# Side-chain swaps in an antibody Fv against a PilZ domain-containing protein

Target, a PilZ domain-containing protein or one domain of it: MSEDSRTEQRRRTLKGGKIVFNDGFSTFDCTIRNLSEGGAKLLVASPVGIPKRFRLALDDGRSFDCETAWLGDGEIGVKFVTSD

Starting Fv: VH: EVQLQESGPSLVKPSQTLSLTCSVTGDLSSVILLSWIRKFPGNKLEYMGYIDNNGDTLYHPSLKSRISITRDTSKNQYYLQLNSVTTEDTATYYCASNVLYVWGAGTTVTVSS VL: DIVLTQSPATLSVTPGDSVSLSCRASQSISNDLHWYQQKSHESPRLLIKYAKYLESGIPSRFSGSGSGTDFTLSINSVETEDFGMYFCQQSYEELLTFGGGTKLEIK

The two are predicted to dock like this:
């Protein structure tokens, strides 16, 4: 509700998605809990086997290059990265 | 693939507690969030709420005083409890995984004296 | 709550006809609109995610379009197995809501 433009507000959401890696040959299902311009919180069944970098493909058609920022039990935080 | 199956009583008396179980088999790693939905006579669907893999819940505001959604990770089961039922709670109850991508077969519950 | 209004309530067609089903939201929901089919004595089956993305295993005669408040499910050349109920559902908010349904029946 507060729209202070100095800090991006992470809006709570529940979107389906896939963590995609290994040149598209490997995927894990996820649910996007929070999504912002710079990153997301993903719900996953297990963080085991998820690489440091991957492509996040949302079921709504958007996709992002991601780097894991933190790992929790059943969830991971990611930041969106540019080419590099 | 994952399969979901609801179980519980088909008849409950008014003022009692309705208790249902959703059993999950198959690819358990694909279930991140479990929802309960009901379909009233006349084909109206109502989203009741969810529980996620961290145990966090969301409940429909009209049900919040009466509903409880829980899970038992060791049994791969999820539970719906609805207290103080009335005839208006007569419906077919479904569990569904991950923002409703996969649904159980449904179980019909009649609330009648 | 976000209200979804489906029209028509009943649509009577002959196999081979092409049809469109409407879902209108009470506020903009971006593309967070999904379509389900429910046949008699079955559970709902997901057809279309996020307005236009066909779920795996769903025949290509089904398609979806729209964004914001107005959404359409189209069936090109209806087959006999397509008769049943069709529901739209929004996920713009965590409190998910469904439309009242459209019954597709044989003429």
């Amino acid at each position: 509700m507060s729209e202070d433009s100095r800090t991006e507000q992470r809006r709570r959401t529940l979107k389906g998605g896939k963590i995609v890696f290994n040149d598209g040959f490997s995927t894990f299902d996820c649910t996007i809990r929070n999504l912002s311009e710079g990153g997301a919180k993903l719900l996953v069944a297990s963080p085991v086997g998820i690489p440091k970098r991957f492509r996040l493909a949302l079921d709504d058609g958007r996709s992002f290059d991601c780097e894991t920022a933190w790992l929790g039990d059943g969830e991971i935080g990611v930041k969106f990265v540019t080419s590099d | 693939e994952v399969q979901l199956q609801e179980s519980g009583p088909s008849l409950v008396k008014p003022s009692q507690t309705l208790s249902l179980t959703c059993s999950v088999t198959g690819d358990l790693s694909s279930v991140i969030l479990l929802s309960w939905i009901r379909k009233f006579p006349g084909n109206k669907l109502e989203y009741m709420g969810y529980i996620d893999n961290n145990g966090d819940t969301l409940y429909h505001p009209s049900l919040k005083s009466r509903i409880s959604i829980t899970r038992d990770t060791s049994k791969n089961q999820y539970y719906l409890q609805l207290n103080s039922v009335t005839t208006e709670d007569t419906a077919t109850y479904y569990c569904a995984s991950n923002v409703l991508y996969v649904w159980g077969a449904g179980t019909t519950v009649t609330v009648s004296s | 709550d976000i209200v979804l209004t489906q029209s028509p309530a009943t649509l009577s067609v002959t196999p081979g006809d092409s049809v469109s089903l409407s879902c209108r939201a009470s506020q903009s929901i971006s593309n967070d609109l999904h379509w389900y089919q429910q046949k008699s004595h079955e559970s709902p089956r997901l057809l279309i995610k996020y307005a236009k993305y066909l779920e795996s295993g769903i025949p290509s005669r089904f398609s979806g379009s729209g964004s914001g408040t107005d959404f359409t499910l189209s069936i090109n050349s209806v087959e006999t197995e397509d008769f049943g109920m069709y529901f739209c559902q929004q996920s713009y908010e965590e409190l998910l809501t469904f439309g009242g349904g459209t019954k597709l029946e044989i003429k």

The site combines target strands and loops. Target L14 lies against heavy-chain L33, Y50 and V99, while target D29, C30, L43 and V44 meet heavy-chain I32. The basic target residues R12, K15 and R33 pair with antibody carboxylates, and acidic D59 and D60 face tyrosines.

All structures are models, and every statement about binding is a prediction drawn from them, not a measurement. Numbering is sequential along each chain, rather than by an antibody scheme. Each variant is compared with the parent, the best design so far.

## Light-chain Y92D

For light-chain Y92D, predicted binding shows no clear change. The CDR-L3 tyrosine only grazes target R11, whereas aspartate makes a salt bridge and a backbone hydrogen bond with it. Light-chain L96 also reaches target L14. The charge pair may earn little because both partners must give up water. The parent stays.

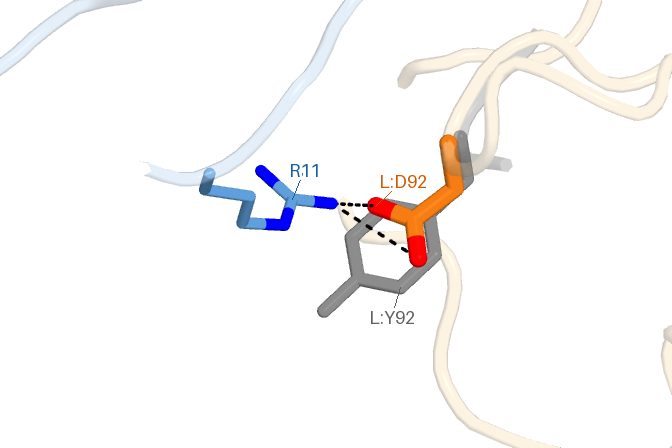
Light-chain Y92D beside target R11, with the old side chain gray, the new one orange and target residues blue. These views use one predicted model apiece and draw its polar contacts as dashes; a bond that most other predictions lack is treated as absent in the text.

## Heavy-chain D56E and light-chain Y53K

With heavy-chain D56E and light-chain Y53K in place, modelled binding is about the same as the parent's. In CDR-H2, the longer glutamate forms a salt bridge with target R33, where aspartate has no stable contact. In CDR-L2, lysine trades the tyrosine's packing on target D60 for a hydrogen bond to the D59 backbone. Neither swap is kept.

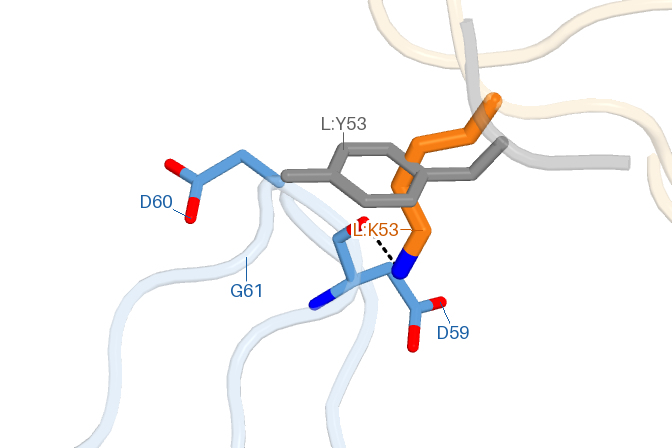
Light-chain Y53K with target D59, D60 and G61.

## Heavy-chain Y101F

Heavy-chain Y101F comes out as a predicted loss. The CDR-H3 tyrosine packs against target D59 and hydrogen-bonds to it. Phenylalanine lacks the hydroxyl, and an entirely nonpolar ring may be a poor neighbor for that carboxylate. The variant cannot be placed reliably, so this is an inference from the parent, which stays.

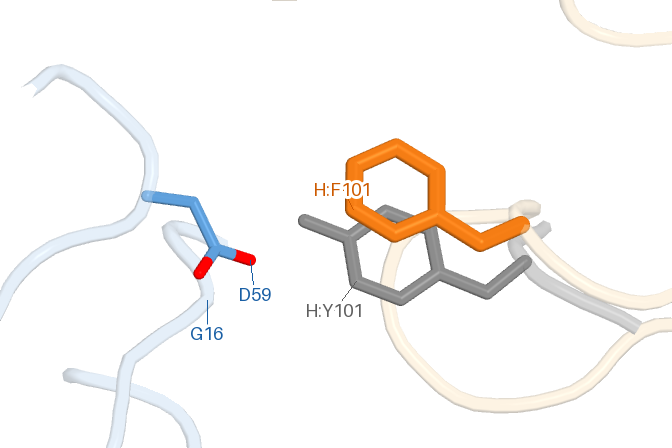
Heavy-chain Y101F with target G16 and D59.

## Heavy-chain Y50E

Heavy-chain Y50E sends predicted binding sharply downward. The CDR-H2 tyrosine rests against target L14, and the variant yields no dependable structure. Although target arginines are nearby, glutamate probably cannot replace a broad ring against leucine. The swap is dropped.

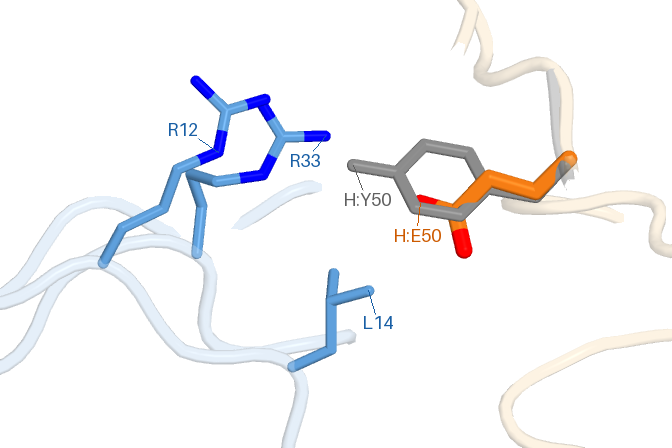
Heavy-chain Y50E laid onto the parent's pose, with target R12, L14 and R33.

## Heavy-chain I32R

With heavy-chain I32R, computed binding stays about level. Arginine preserves this CDR-H1 position's packing on target D29, C30, L43 and V44, presumably through its aliphatic stem, and adds a hydrogen bond to T31. Heavy-chain Y50 now touches target R33, and light-chain N31 bonds to the target D60 backbone. The extra contacts bring no clear benefit, and isoleucine stays.

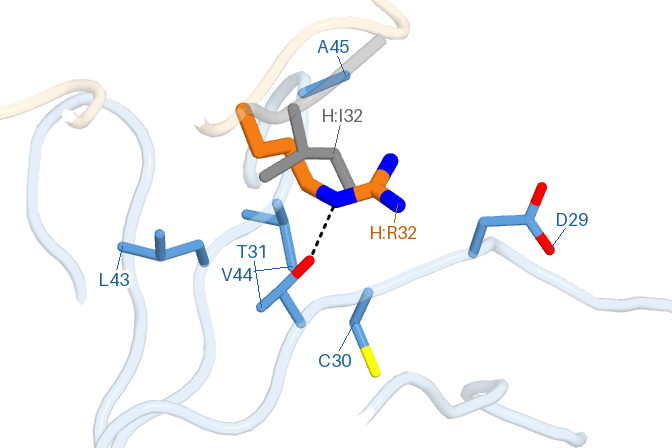
Heavy-chain I32R with target D29, C30, T31, L43, V44 and A45.

## Heavy-chain N54S and light-chain Y92D

The predicted verdict on heavy-chain N54S with light-chain Y92D is neutral. In CDR-H2, serine gives up the asparagine's hydrogen bond to target E75 and merely brushes D73. The light-chain aspartate again makes its salt bridge and backbone bond with target R11, which light-chain E93 now also touches. Since Y92D alone is neutral, the E75 bond looks dispensable. Neither swap is kept.

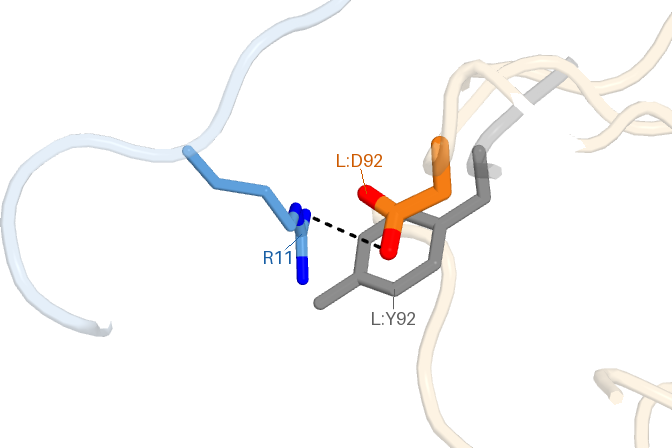
Light-chain Y92D with target R11.

## Light-chain D32Q

For light-chain D32Q, predicted binding falls steeply. The CDR-L1 aspartate forms a salt bridge with target K15. Glutamine can hydrogen-bond but is longer and uncharged, and the model finds no convincing placement for the variant. This charge pair probably helps anchor the light chain, and aspartate stays.

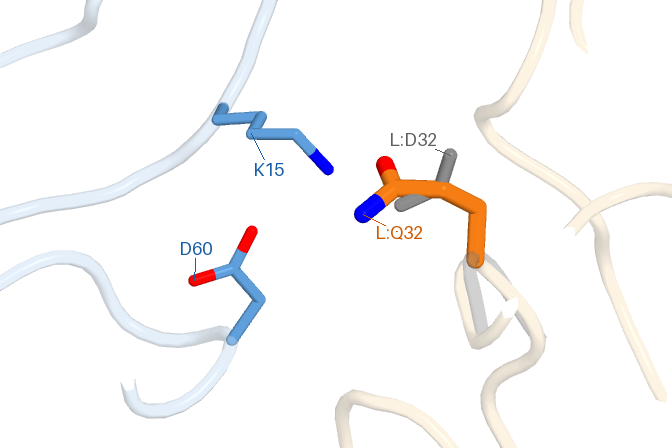
Light-chain D32Q laid onto the parent's pose, with target K15 and D60.

## Heavy-chain Y101D and light-chain Y53R

With heavy-chain Y101D and light-chain Y53R, expected binding roughly matches the parent's. Aspartate loses the tyrosine's hydrogen bond and packing with target D59. Arginine replaces the other tyrosine's contact on target D60 with packing on D59 and a bond to its backbone. Light-chain S91 and Y92 gain backbone hydrogen bonds with target T13.

Heavy-chain Y101 is therefore replaceable in this setting. Arginine may compensate at target D59, but the swaps are not tested separately. Neither is kept.

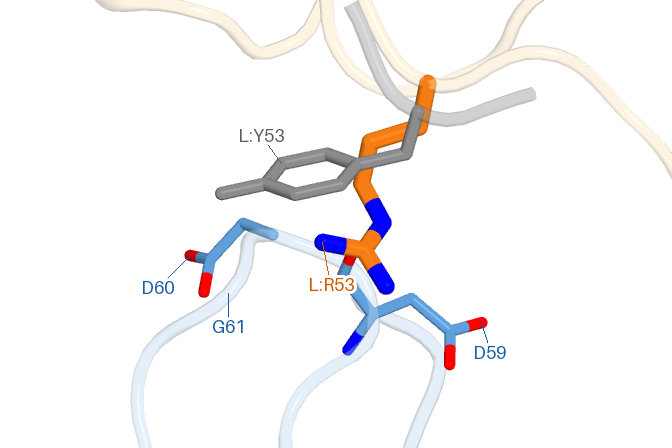
Light-chain Y53R with target D59, D60 and G61.

## Heavy-chain Y50R

Heavy-chain Y50R registers as a predicted loss. The ring that packs on target L14 is removed, and the resulting pose is uncertain. With both charges unfavorable here, the likely requirement is an uncharged packing surface. Tyrosine stays.

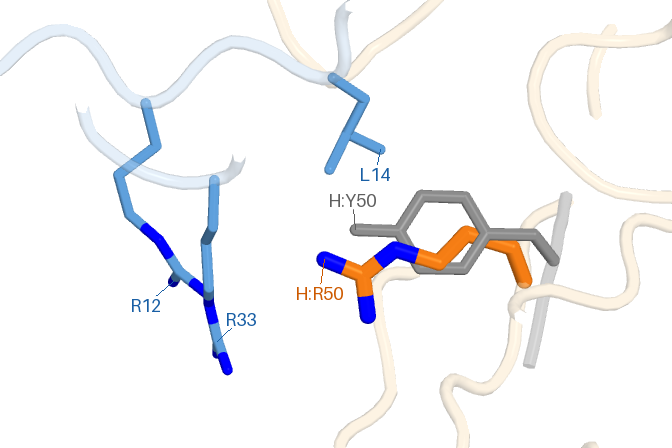
Heavy-chain Y50R with target R12, L14 and R33.

## Light-chain N31F

Light-chain N31F moves predicted binding in neither direction. The CDR-L1 asparagine is only just within reach of target D60, and phenylalanine finds no lasting contact. This acidic edge seems to offer a ring little to pack against, and the swap is set aside.

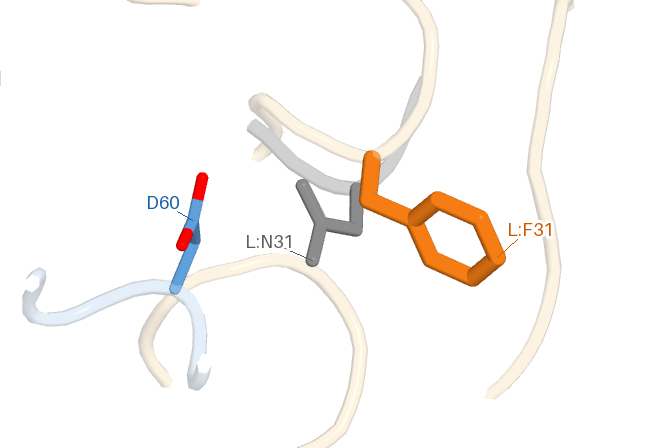
Light-chain N31F near target D60.

## Heavy-chain L33Y

With heavy-chain L33Y, modelled binding is weaker than the parent's. The CDR-H1 leucine packs on target L14, and the tyrosine variant gives no trustworthy pose. The larger ring may crowd this spot or bury its hydroxyl without a partner. Leucine stays.

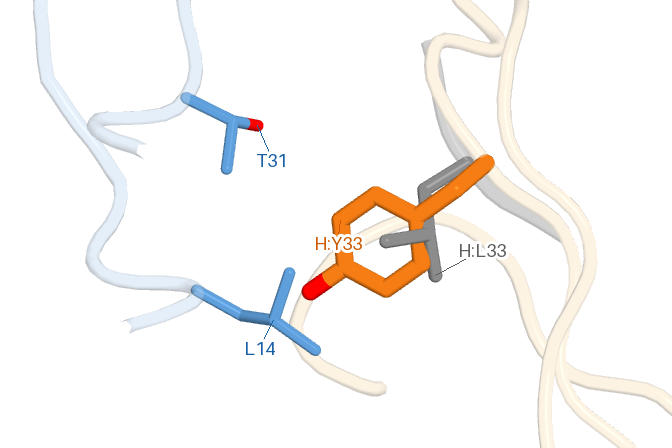
Heavy-chain L33Y with target L14 and T31.

## Heavy-chain L58F and light-chain Y92N

Heavy-chain L58F with light-chain Y92N comes out as a predicted gain. Neither leucine nor phenylalanine at this CDR-H2 position holds a target contact, and asparagine loses the tyrosine's glancing touch on target R11. Elsewhere, light-chain E94 gains a salt bridge with target R33, while heavy-chain L33 loses its packing on target L14.

The swapped residues' contacts do not explain the result, and neither swap can be credited alone. Both carry forward into the new parent.

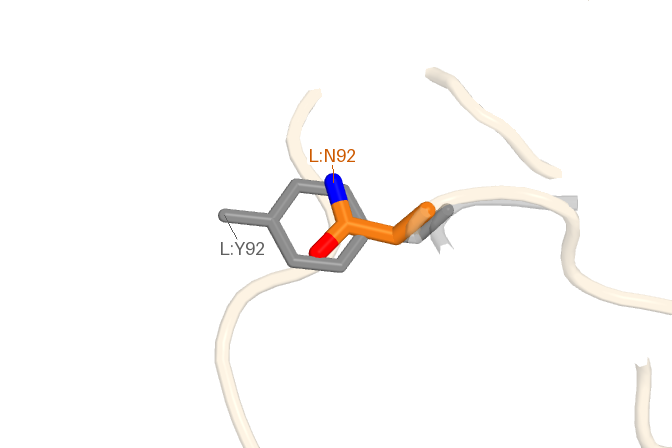
Light-chain Y92N, with no target residue close enough to be drawn.

## Heavy-chain I32L

For heavy-chain I32L, the predicted direction is upward. Leucine keeps the packing on target C30, L43 and V44, releases D29 and picks up A45. Branching one carbon farther from the backbone may fit this nonpolar patch better than either isoleucine or arginine. Heavy-chain T57 also gains a backbone hydrogen bond with target R12, while light-chain Y50 loses contact with target K15. This variant becomes the parent.

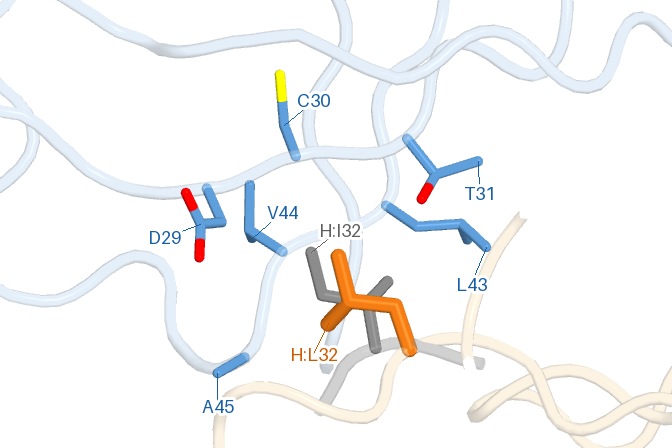
Heavy-chain I32L with target D29, C30, T31, L43, V44 and A45.

## Heavy-chain D56E

With heavy-chain D56E alone, computed binding is about the same as the parent's. Aspartate only skims target R12, while glutamate forms salt bridges with both R12 and R33. Light-chain E94 already pairs with these arginines, so another partner may add little. Aspartate stays.

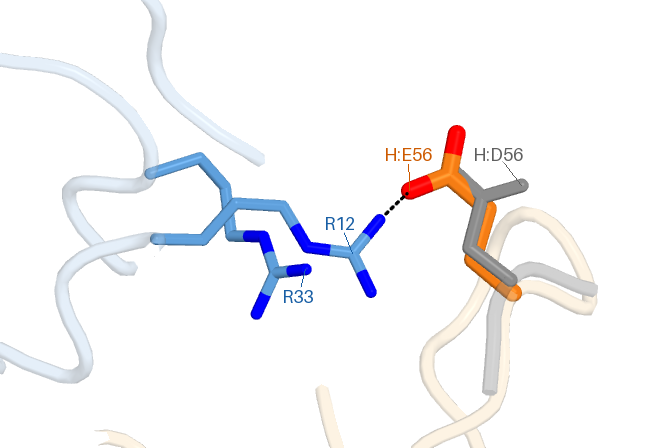
Heavy-chain D56E with target R12 and R33.

## Heavy-chain N54T

The predicted verdict on heavy-chain N54T is a gain. Threonine packs on target E75 in place of the asparagine's hydrogen bond. Neighboring heavy-chain N53 gains packing and a backbone bond at target G74, and heavy-chain D56 gains a salt bridge with target R33. The heavy-chain T57 bond to target R12 and the light-chain E94 contact with target L14 are lost.

Threonine's methyl group, which serine lacks, may supply useful packing or help settle CDR-H2. The swap is kept.

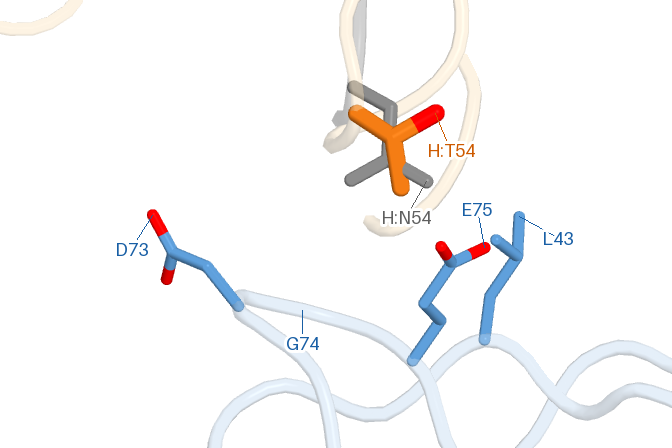
Heavy-chain N54T with target L43, D73, G74 and E75.

## The resulting Fv

The best design carries heavy-chain I32L, N54T and L58F with light-chain Y92N. Its predicted binding is far stronger than that of the starting Fv, and its interface is modelled with confidence.

Final sequence: VH: EVQLQESGPSLVKPSQTLSLTCSVTGDLSSVLLLSWIRKFPGNKLEYMGYIDNTGDTFYHPSLKSRISITRDTSKNQYYLQLNSVTTEDTATYYCASNVLYVWGAGTTVTVSS VL: DIVLTQSPATLSVTPGDSVSLSCRASQSISNDLHWYQQKSHESPRLLIKYAKYLESGIPSRFSGSGSGTDFTLSINSVETEDFGMYFCQQSNEELLTFGGGTKLEIK

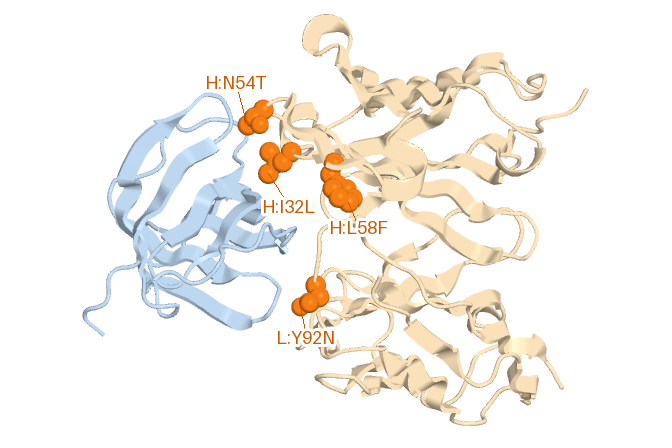
The final complex, with the target pale blue, the Fv pale orange and side chains that differ from the start as orange spheres.

## What the target wants

The predictions favor uncharged packing at two patches. Target C30, L43, V44 and A45 suit leucine at heavy-chain 32. Target L14 is covered by heavy-chain Y50 and V99 and light-chain L96, with that tyrosine also hydrogen-bonding to target R12 and R33. Nearby, threonine at heavy-chain 54 suits target E75, while heavy-chain N53 bonds to the backbone of target V44 and G74.

Among charge pairs, the models most clearly favor light-chain D32 opposite target K15, even with target D60 close by. Heavy-chain D52 and D56 and light-chain E94 supply carboxylates to the target's R12 and R33 region. At target D59, heavy-chain 101 does better with tyrosine than phenylalanine, though aspartate is tolerated alongside light-chain Y53R. Heavy-chain F58 and light-chain N92 are supported only as a pair.

The predictions argue against either charge at heavy-chain 50, a bulky tyrosine at heavy-chain 33, and neutralizing light-chain D32. They show no clear reward for extra salt bridges from light-chain Y92D or heavy-chain D56E, so charge complementarity alone is a poor reason to keep a swap.